Researcher: The target is DUF4365 domain-containing protein, from Corynebacterium. Its sequence: MNPLPKLDERTLHPLDAAIGMTARSEEFSAAYVAQVCAQDGFQFITHRQDYQAIDGDIVFRETNLRVQLKSTTQEKYWKDNFSFPLHKEWLEKWAESKIPVILVLVVINSPDGKWANHDNDLLSFPVRGYWTRVDDFAKNNLYMEAQSKVVSLGTEDRVTSHSIRDWHDVAISAFGGGV
The starting binder, which is the first current lead: NDPLFSDGYFRISREQARRALDFYLTLAEHGNGRHRESNLSAAATFAWMYAEIVGADELEEFLRRRAQ

This is the structural model for those sequences.
């Protein structure tokens, strides 16, 4: 009786190839935001799948910012500008939020499912992050008859190493957002 | 500043992975149990990234030194 490879003896991480693409994509989108936050000393709290569309919170001194994480491997979103559909049920949940909400969409260009590239000093992933504020958008579209509404995302909406500054501005806008 | 998110690539260096790991471990230790599961989950992800770059022995050495 020859033992199979010792895959079950190592710590299994969701970014290993042992789990399905959807779970890997979701874990990567969480890591993507977590790194942006940690880089500047801010905690990102993830929530387990629950019945709300909000997948986490960024903790600022003043208040939290709610984050909806989404990821996709579809090639039609691997371009400079595109329309992304927001489901009506997401809008319904975001419209109820008492704090601002952003969507972070992580587009992954990995048609073979092997998207972590190793180097001596780097891991590299073929991904683009986009973000947009969605709480007001949701409130403005809450009673639409269609089952989705598109949002346009482009190069101006890219997540960068400096996006935390914009996210902080969104978070605190609830305190200075008169009328 | 690093180009973490330039031209359709997310790149993480050994130093960035180590700092993120340390950050979330510190939050787990400091938080009095609050959000401990979330912080440890994030720490585990960055520990994995760090070990993929530098190897399991270097990760273990970092954790040992950190515990002193």
All structures and binding effects discussed here are computed by a structure prediction model; none has been measured in a laboratory.

Researcher: Take the G8F and H35F substitutions together. Gly8, in a loop, only skims target residues such as Trp78 and Arg128, while His35, in another loop, rests against target Ile45. How do they alter the interaction with the target?

Modeller: The interaction is predicted to be diminished, so the lead stays. Phe8 now lies against Trp78 and Arg128 and pairs backbone to backbone with Val127, and Phe35 keeps Ile45. Elsewhere, the binder's Phe5 loses Val159 and its Arg11 loses Leu122. With gains and losses mixed, the contacts don't settle the cause.

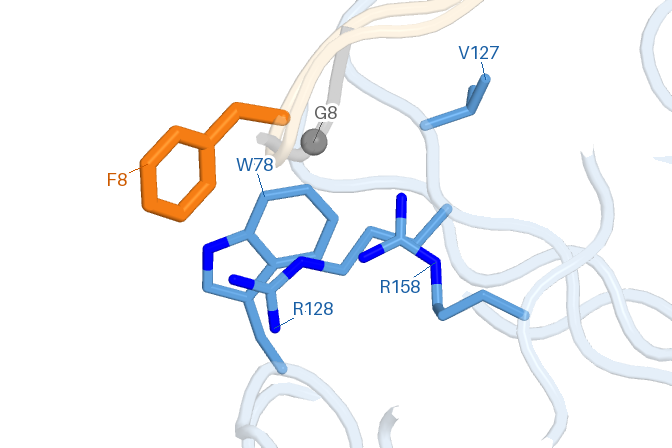
G8F in close-up, with the old side chain in gray, the new one in orange and target residues Trp78, Val127, Arg128 and Arg158 in blue. Each close-up shows one of several predicted models, with close polar atoms joined by dashes; the text follows the consensus of the predictions, so the two can differ.

Researcher: Next, S38N. Ser38, on helix 2, touches target Ile45 and hydrogen-bonds to both the backbone and the side chain of Thr46. Is this mutant a poorer binder than the current lead?

Modeller: Yes, a poorer one by prediction, and Ser38 stays. Asn38 keeps Ile45 and the bond to Thr46's backbone but loses the one to its side chain. That missing hydrogen bond is the likely reason.

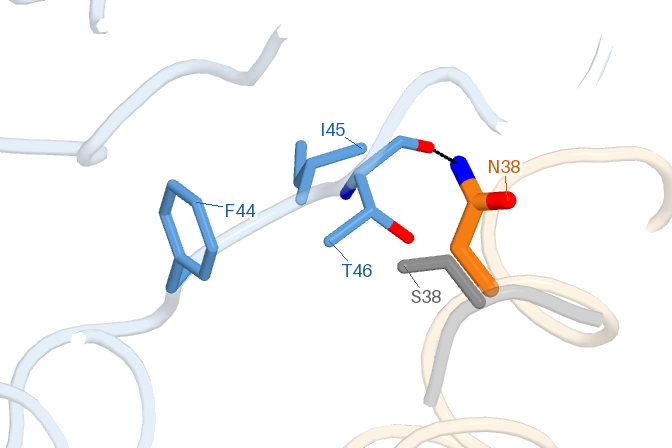
S38N beside target residues Phe44, Ile45 and Thr46.

Researcher: Suppose Y24M were present. Tyr24, on helix 1, uses its side chain to hydrogen-bond to the backbones of target Ala34 and Phe44, and it sits against Ala34 and Ala38. Would the binder become poorer?

Modeller: Yes, much poorer, the model predicts, and it is not adopted. No trustworthy placement of the mutant emerges, so there are no new contacts to read. Methionine is greasy but has no hydroxyl, so it probably cannot replace tyrosine's hydrogen bonds.

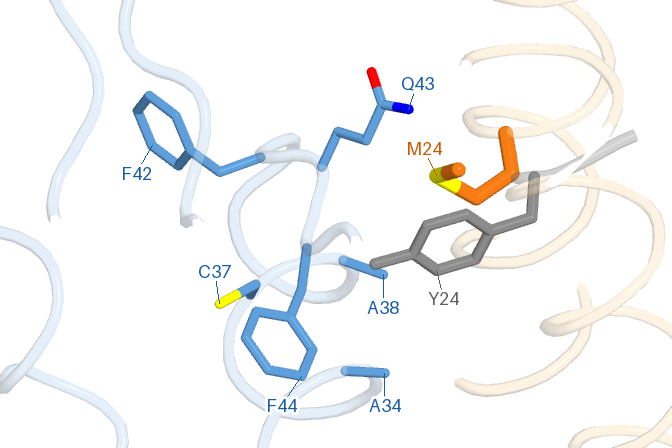
Y24M with target residues Ala34, Cys37, Ala38, Phe42, Gln43 and Phe44.

Researcher: Categorise this trio: F5L, Y24E and W48F. Phe5, in a loop, nestles among target Tyr32, Val36, Val159, Thr160 and Ser161. Tyr24 makes the contacts just described, and Trp48, on helix 2, lies against target His13.

Modeller: Affinity-reducing, by a large predicted margin, so the lead is unchanged. Again the model cannot place the mutant reliably. Leucine is smaller than phenylalanine and glutamate brings charge to a largely nonpolar spot; either could contribute, but the trio cannot be untangled.

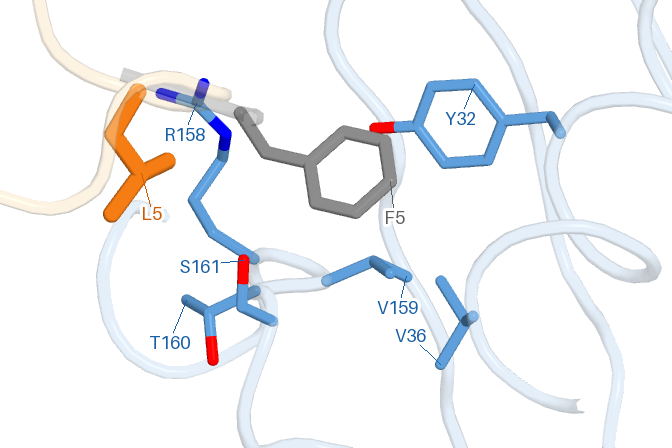
F5L laid onto the earlier design's pose, with target residues Tyr32, Val36, Arg158, Val159, Thr160 and Ser161.

Researcher: Now R19T, F23N and A44T. Only Phe23, on helix 1, has steady contacts: target Ala38, Gly41, Phe42 and Gln43. Arg19 and Ala44 sit on helices 1 and 2 without touching the target steadily. What happens to the interaction?

Modeller: It is predicted to be greatly diminished, and none of the three is kept. The model offers no dependable pose. Losing the aromatic ring at position 23 may matter, though the other two changes are not ruled out.

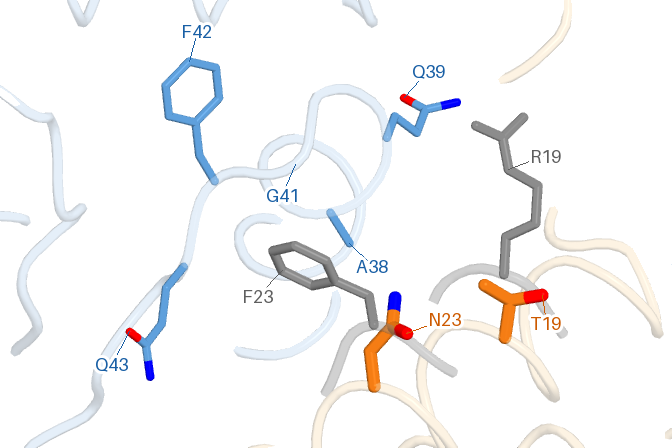
F23N and R19T near target residues Ala38, Gln39, Gly41, Phe42 and Gln43.

Researcher: Is the mutant with F5W, R11I and I12V a poorer binder than the current lead? Phe5 fills the pocket already described. On strand 1, Arg11 touches target Leu122 and Ser124, and Ile12 pairs through its backbone with Leu123.

Modeller: Yes, far poorer by prediction, so the lead stands. Yet Trp5 keeps all of Phe5's contacts, Ile11 loses only Ser124, and Val12 keeps its backbone pairing. The binder's Asp7 even gains a salt bridge with target Arg158, and its Gln16 a hydrogen bond to Gln39. The contacts do not explain the drop.

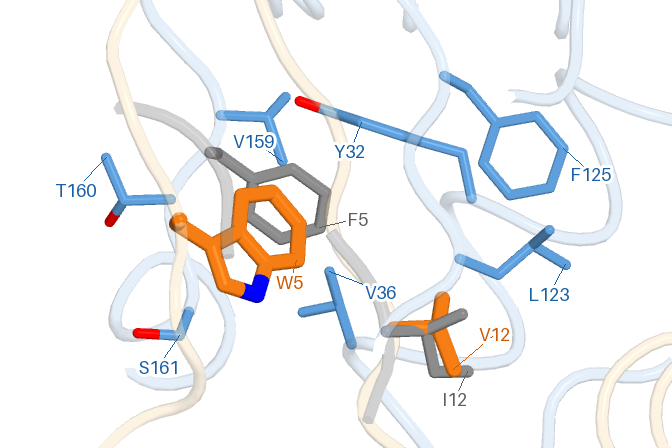
F5W and I12V with target residues Tyr32, Val36, Leu123, Phe125, Val159, Thr160 and Ser161.

Researcher: Suppose G8I were present on its own, at the loop glycine that only skims the target. Would the binder become poorer?

Modeller: Yes, poorer according to the model, and Gly8 remains. Ile8 reaches Trp78 and pairs with Val127's backbone, while Asp7 gains a backbone hydrogen bond to Arg128 and a salt bridge with Arg158. Arg11 loses Leu122. These are mostly gains, so the contacts leave the result unexplained; a bulkier side chain may simply fit badly here.

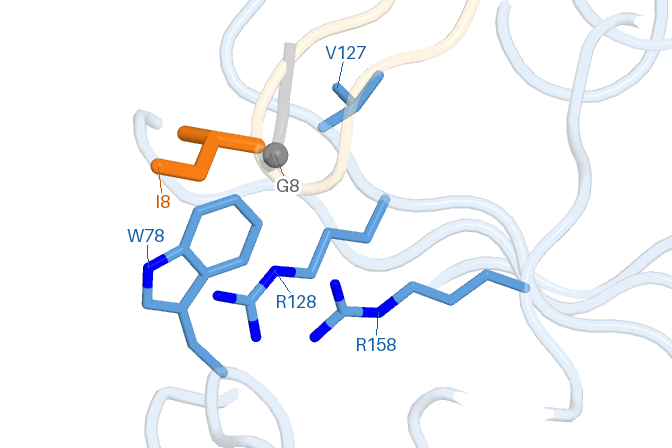
G8I with target residues Trp78, Val127, Arg128 and Arg158.

Researcher: Categorise F23H, L40E and E52A as a set. Phe23 has its four contacts, Leu40 on helix 2 has no steady one, and Glu52, also on helix 2, hydrogen-bonds to target His118 and touches Leu123.

Modeller: Affinity-enhancing, as predicted, and all three carry forward into a new lead. His23 keeps Ala38 and Gly41, and its side chain hydrogen-bonds to Phe42's backbone. Glu40 still touches nothing steadily, and Ala52 only grazes Leu123. Histidine, both aromatic and polar, plausibly suits this spot, but the set doesn't show which change helps.

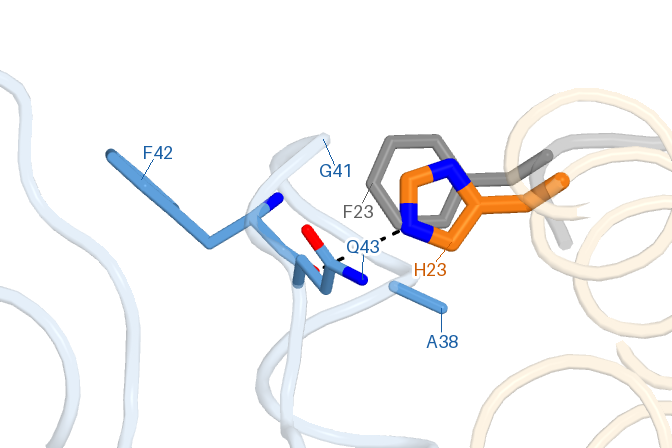
F23H with target residues Ala38, Gly41, Phe42 and Gln43.

Researcher: On that lead, consider L4D, F10R and I12M. Leu4, in a loop, touches target Gln35, Val36, Gln39 and Ser161. Phe10, on strand 1, sits among Phe28, Tyr32, Gln35 and Phe125, and Ile12 meets Gln35 and Leu123. Both strand residues also pair with the target's backbone. How is the interaction altered?

Modeller: It is predicted to be severely diminished, and the lead is retained. No credible pose results. Two charged side chains replacing greasy ones is a likely problem, though the share of each substitution is unknown.

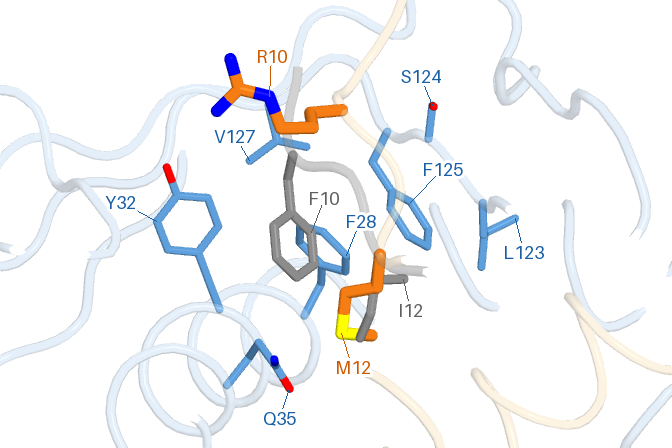
F10R and I12M laid onto the earlier design's pose, with target residues Phe28, Tyr32, Gln35, Leu123, Ser124, Phe125 and Val127.

Researcher: Is the mutant with L4M and A52E a poorer binder than the current lead? Leu4 has the four contacts just listed, and Ala52 only grazes Leu123.

Modeller: No, a better one by prediction, and both substitutions carry forward. Met4 keeps Gln35 and Ser161 but drops Val36 and Gln39. Glu52, the starting residue restored, rests on Leu123 and hydrogen-bonds to His118 through its own backbone. Glutamate's greater length may help it reach Leu123, but the pair's effects are not separated.

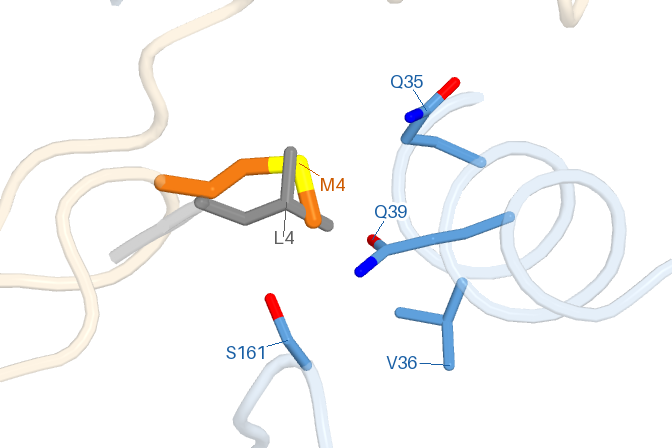
L4M with target residues Gln35, Val36, Gln39 and Ser161.

Researcher: Suppose F5Y and Y24E were present. Phe5 now touches Tyr32, Val36, Thr160 and Ser161, and Tyr24 still hydrogen-bonds to Ala34's backbone and sits against Ala34 and Ala38. Would the binder become poorer?

Modeller: Yes, a poorer one is expected, so neither is adopted. Tyr5 keeps its neighbours, adds Val159 and hydrogen-bonds to the backbones of Tyr32 and Val36. Glu24, however, hardly meets Ala34. The loss at position 24 probably outweighs the gain at 5, though only separate mutants could show it.

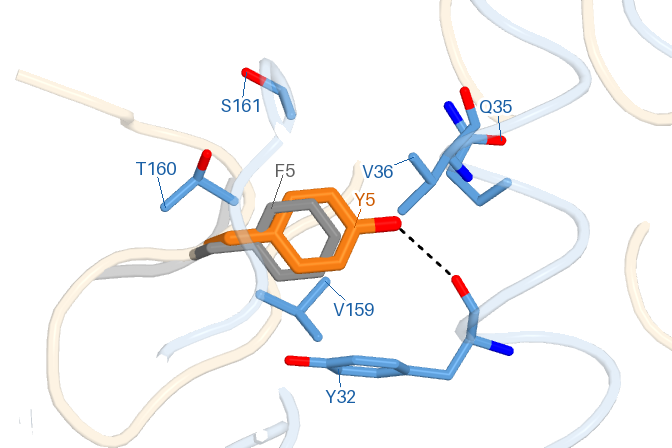
F5Y with target residues Tyr32, Gln35, Val36, Val159, Thr160 and Ser161.

Researcher: Categorise D2A. Asp2, in a loop near the binder's start, lies against target Ser161 and hydrogen-bonds to its backbone and side chain.

Modeller: Affinity-reducing, the model predicts, and Asp2 stays. Ala2 has no steady contact with the target. Alanine's side chain cannot hydrogen-bond, which probably accounts for the loss.

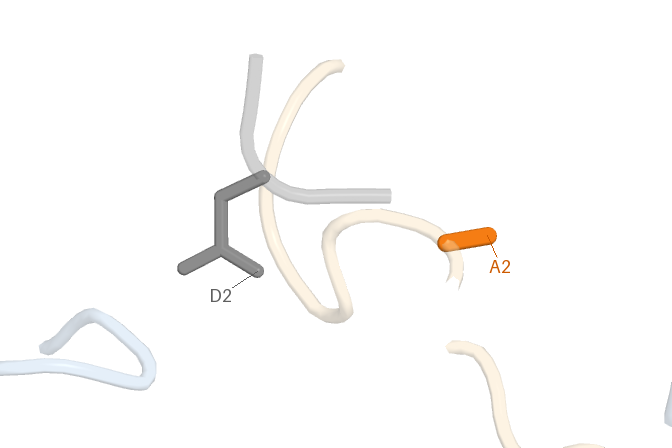
D2A, with the old binder laid onto the new pose and no target residue close enough to be drawn.

Researcher: What does S13R do to the interaction? Ser13, on strand 1, only brushes target Asp121 and Leu122.

Modeller: It is predicted to diminish it, so Ser13 is retained. Arg13 settles on Leu122, as does Arg11, but no salt bridge with Asp121 appears. Meanwhile the binder's Trp48 loses target Asp16, and Glu52 loses its backbone hydrogen bond to His118. Those losses may outweigh the local gain.

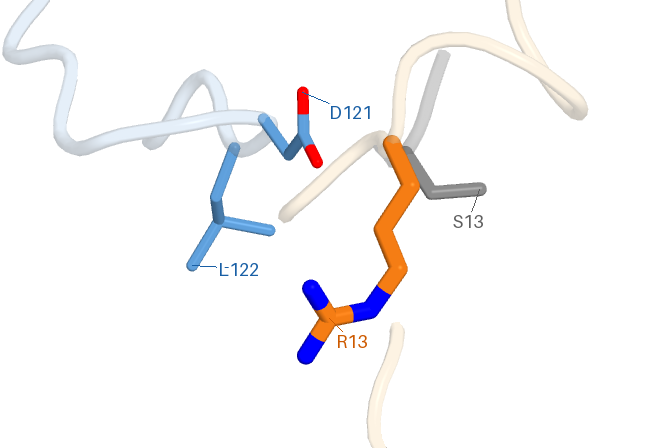
S13R with target residues Asp121 and Leu122.

Researcher: Is the Y9Q mutant a poorer binder than the current lead? Tyr9, on strand 1, touches target Phe125 and Pro126 and pairs backbone to backbone with Val127.

Modeller: No, a better one by prediction, and Gln9 joins the lead. Oddly, it keeps only Pro126, giving up Phe125 and the Val127 pairing, while Arg11 loses Ser124. The contacts do not explain the improvement.

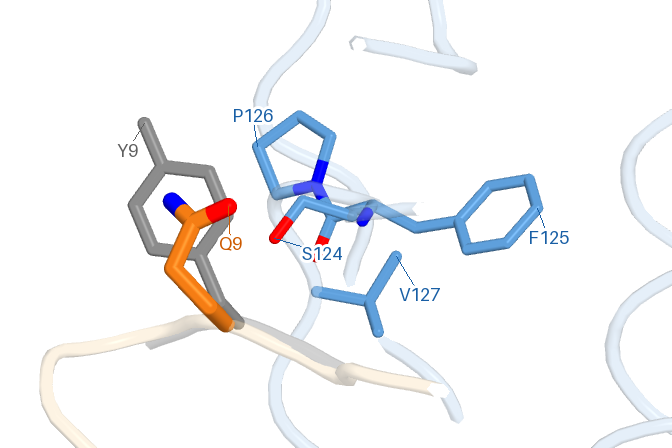
Y9Q with target residues Ser124, Phe125, Pro126 and Val127.

Researcher: Suppose G8I, Y24W and E29V were present. Gly8 now pairs with Val127's backbone, Tyr24 keeps its contacts with Ala34 and Ala38, and Glu29, on helix 1, touches nothing steadily. Would the binder become poorer?

Modeller: Yes, far poorer by prediction, and the lead is unchanged. The model finds no reliable pose. Tryptophan is aromatic but bulkier than tyrosine and lacks its hydroxyl, a possible factor alongside the other two changes.

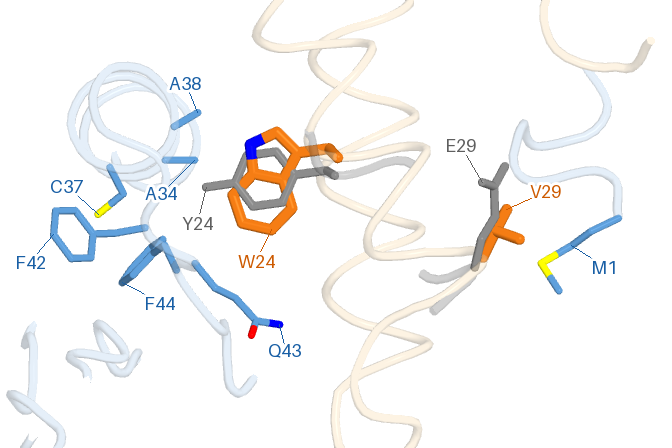
Y24W and E29V laid onto the earlier design's pose, with target residues Met1, Ala34, Cys37, Ala38, Phe42, Gln43 and Phe44.

Researcher: Categorise F5T with F10I. Phe5 touches Tyr32, Val36, Thr160 and Ser161; Phe10 touches Phe28, Tyr32, Gln35 and Phe125 and pairs with Phe125's backbone.

Modeller: Affinity-reducing, with a large predicted effect, so both phenylalanines stay. Thr5 retains only Thr160. Ile10 loses Phe28 and Gln35, though it gains Val127 and keeps its backbone pairing. Smaller, non-aromatic side chains probably fill this greasy surface less well, but the two effects are not separated.

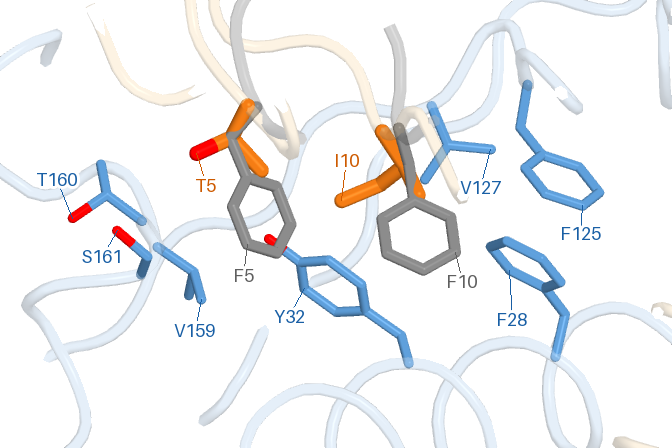
F10I and F5T with target residues Phe28, Tyr32, Phe125, Val127, Val159, Thr160 and Ser161.

Researcher: And R11F, S13K and A28M? Arg11 touches Leu122, Ser13 brushes Asp121 and Leu122, and Ala28, on helix 1, has no steady contact. How is the interaction altered?

Modeller: It is predicted to be diminished, and none is adopted. Phe11 touches Leu122 and Ser124, Lys13 still only brushes its neighbours, and Met28 skims Asn2, Pro3 and Pro5 of the target. Asp7 also gains a salt bridge with Arg128. Nothing in these contacts explains the decline.

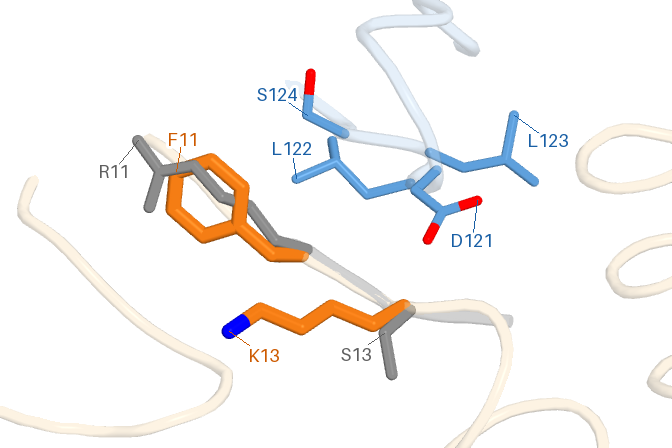
R11F and S13K with target residues Asp121, Leu122, Leu123 and Ser124.

Researcher: Which design is the overall best, then?

Modeller: The lead containing Y9Q, predicted to bind far better than the start. It differs by L4M, Y9Q, F23H and L40E; position 52 is glutamate again.
Final sequence: NDPMFSDGQFRISREQARRALDHYLTLAEHGNGRHRESNESAAATFAWMYAEIVGADELEEFLRRRAQ

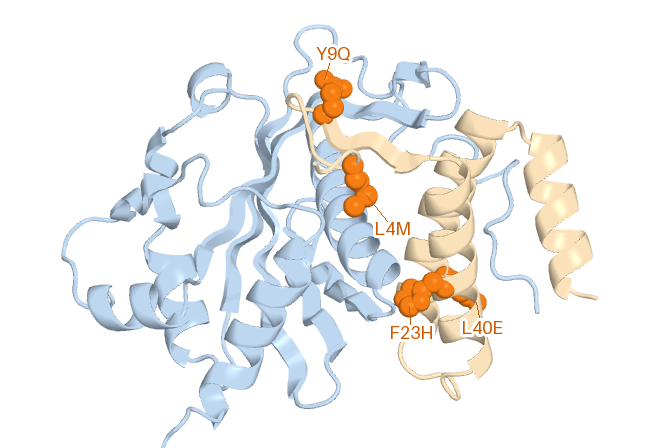
The whole final complex, with the target in pale blue, the binder in pale orange and the side chains that differ from the start as orange spheres.

Researcher: What does this target want from a binder?

Modeller: The predictions favor aromatic side chains at positions 5 and 10, against the greasy surface around target Tyr32 and Phe125. Every replacement tried there falls in a losing mutant, though always alongside other changes. Being aromatic isn't a guarantee: tryptophan and tyrosine at 5 appear in losing sets too.

Position 24 favors tyrosine, which combines a ring with a hydrogen bond to Ala34's backbone. Methionine alone is predicted to be very damaging, and glutamate and tryptophan appear only in losing sets. Asp2 and Ser38 favor small polar side chains that hydrogen-bond to Ser161 and Thr46; single substitutions weaken both. Gly8 is best left without a side chain, since isoleucine alone lowers predicted binding.

Glutamine is favored over tyrosine at 9, for reasons the contacts don't reveal. Histidine at 23 and methionine at 4 look suitable, but each arrives with other changes. Position 52 stays open, as both alanine and glutamate occur in improving sets. Arg14, never varied, forms a salt bridge with target Asp121 and is sensible to keep.

What to avoid is charge in the greasy centre, added bulk at 8, and arginine at 13. Above all, a new contact is not proof of better binding: several mutants gain contacts and are still predicted to be worse.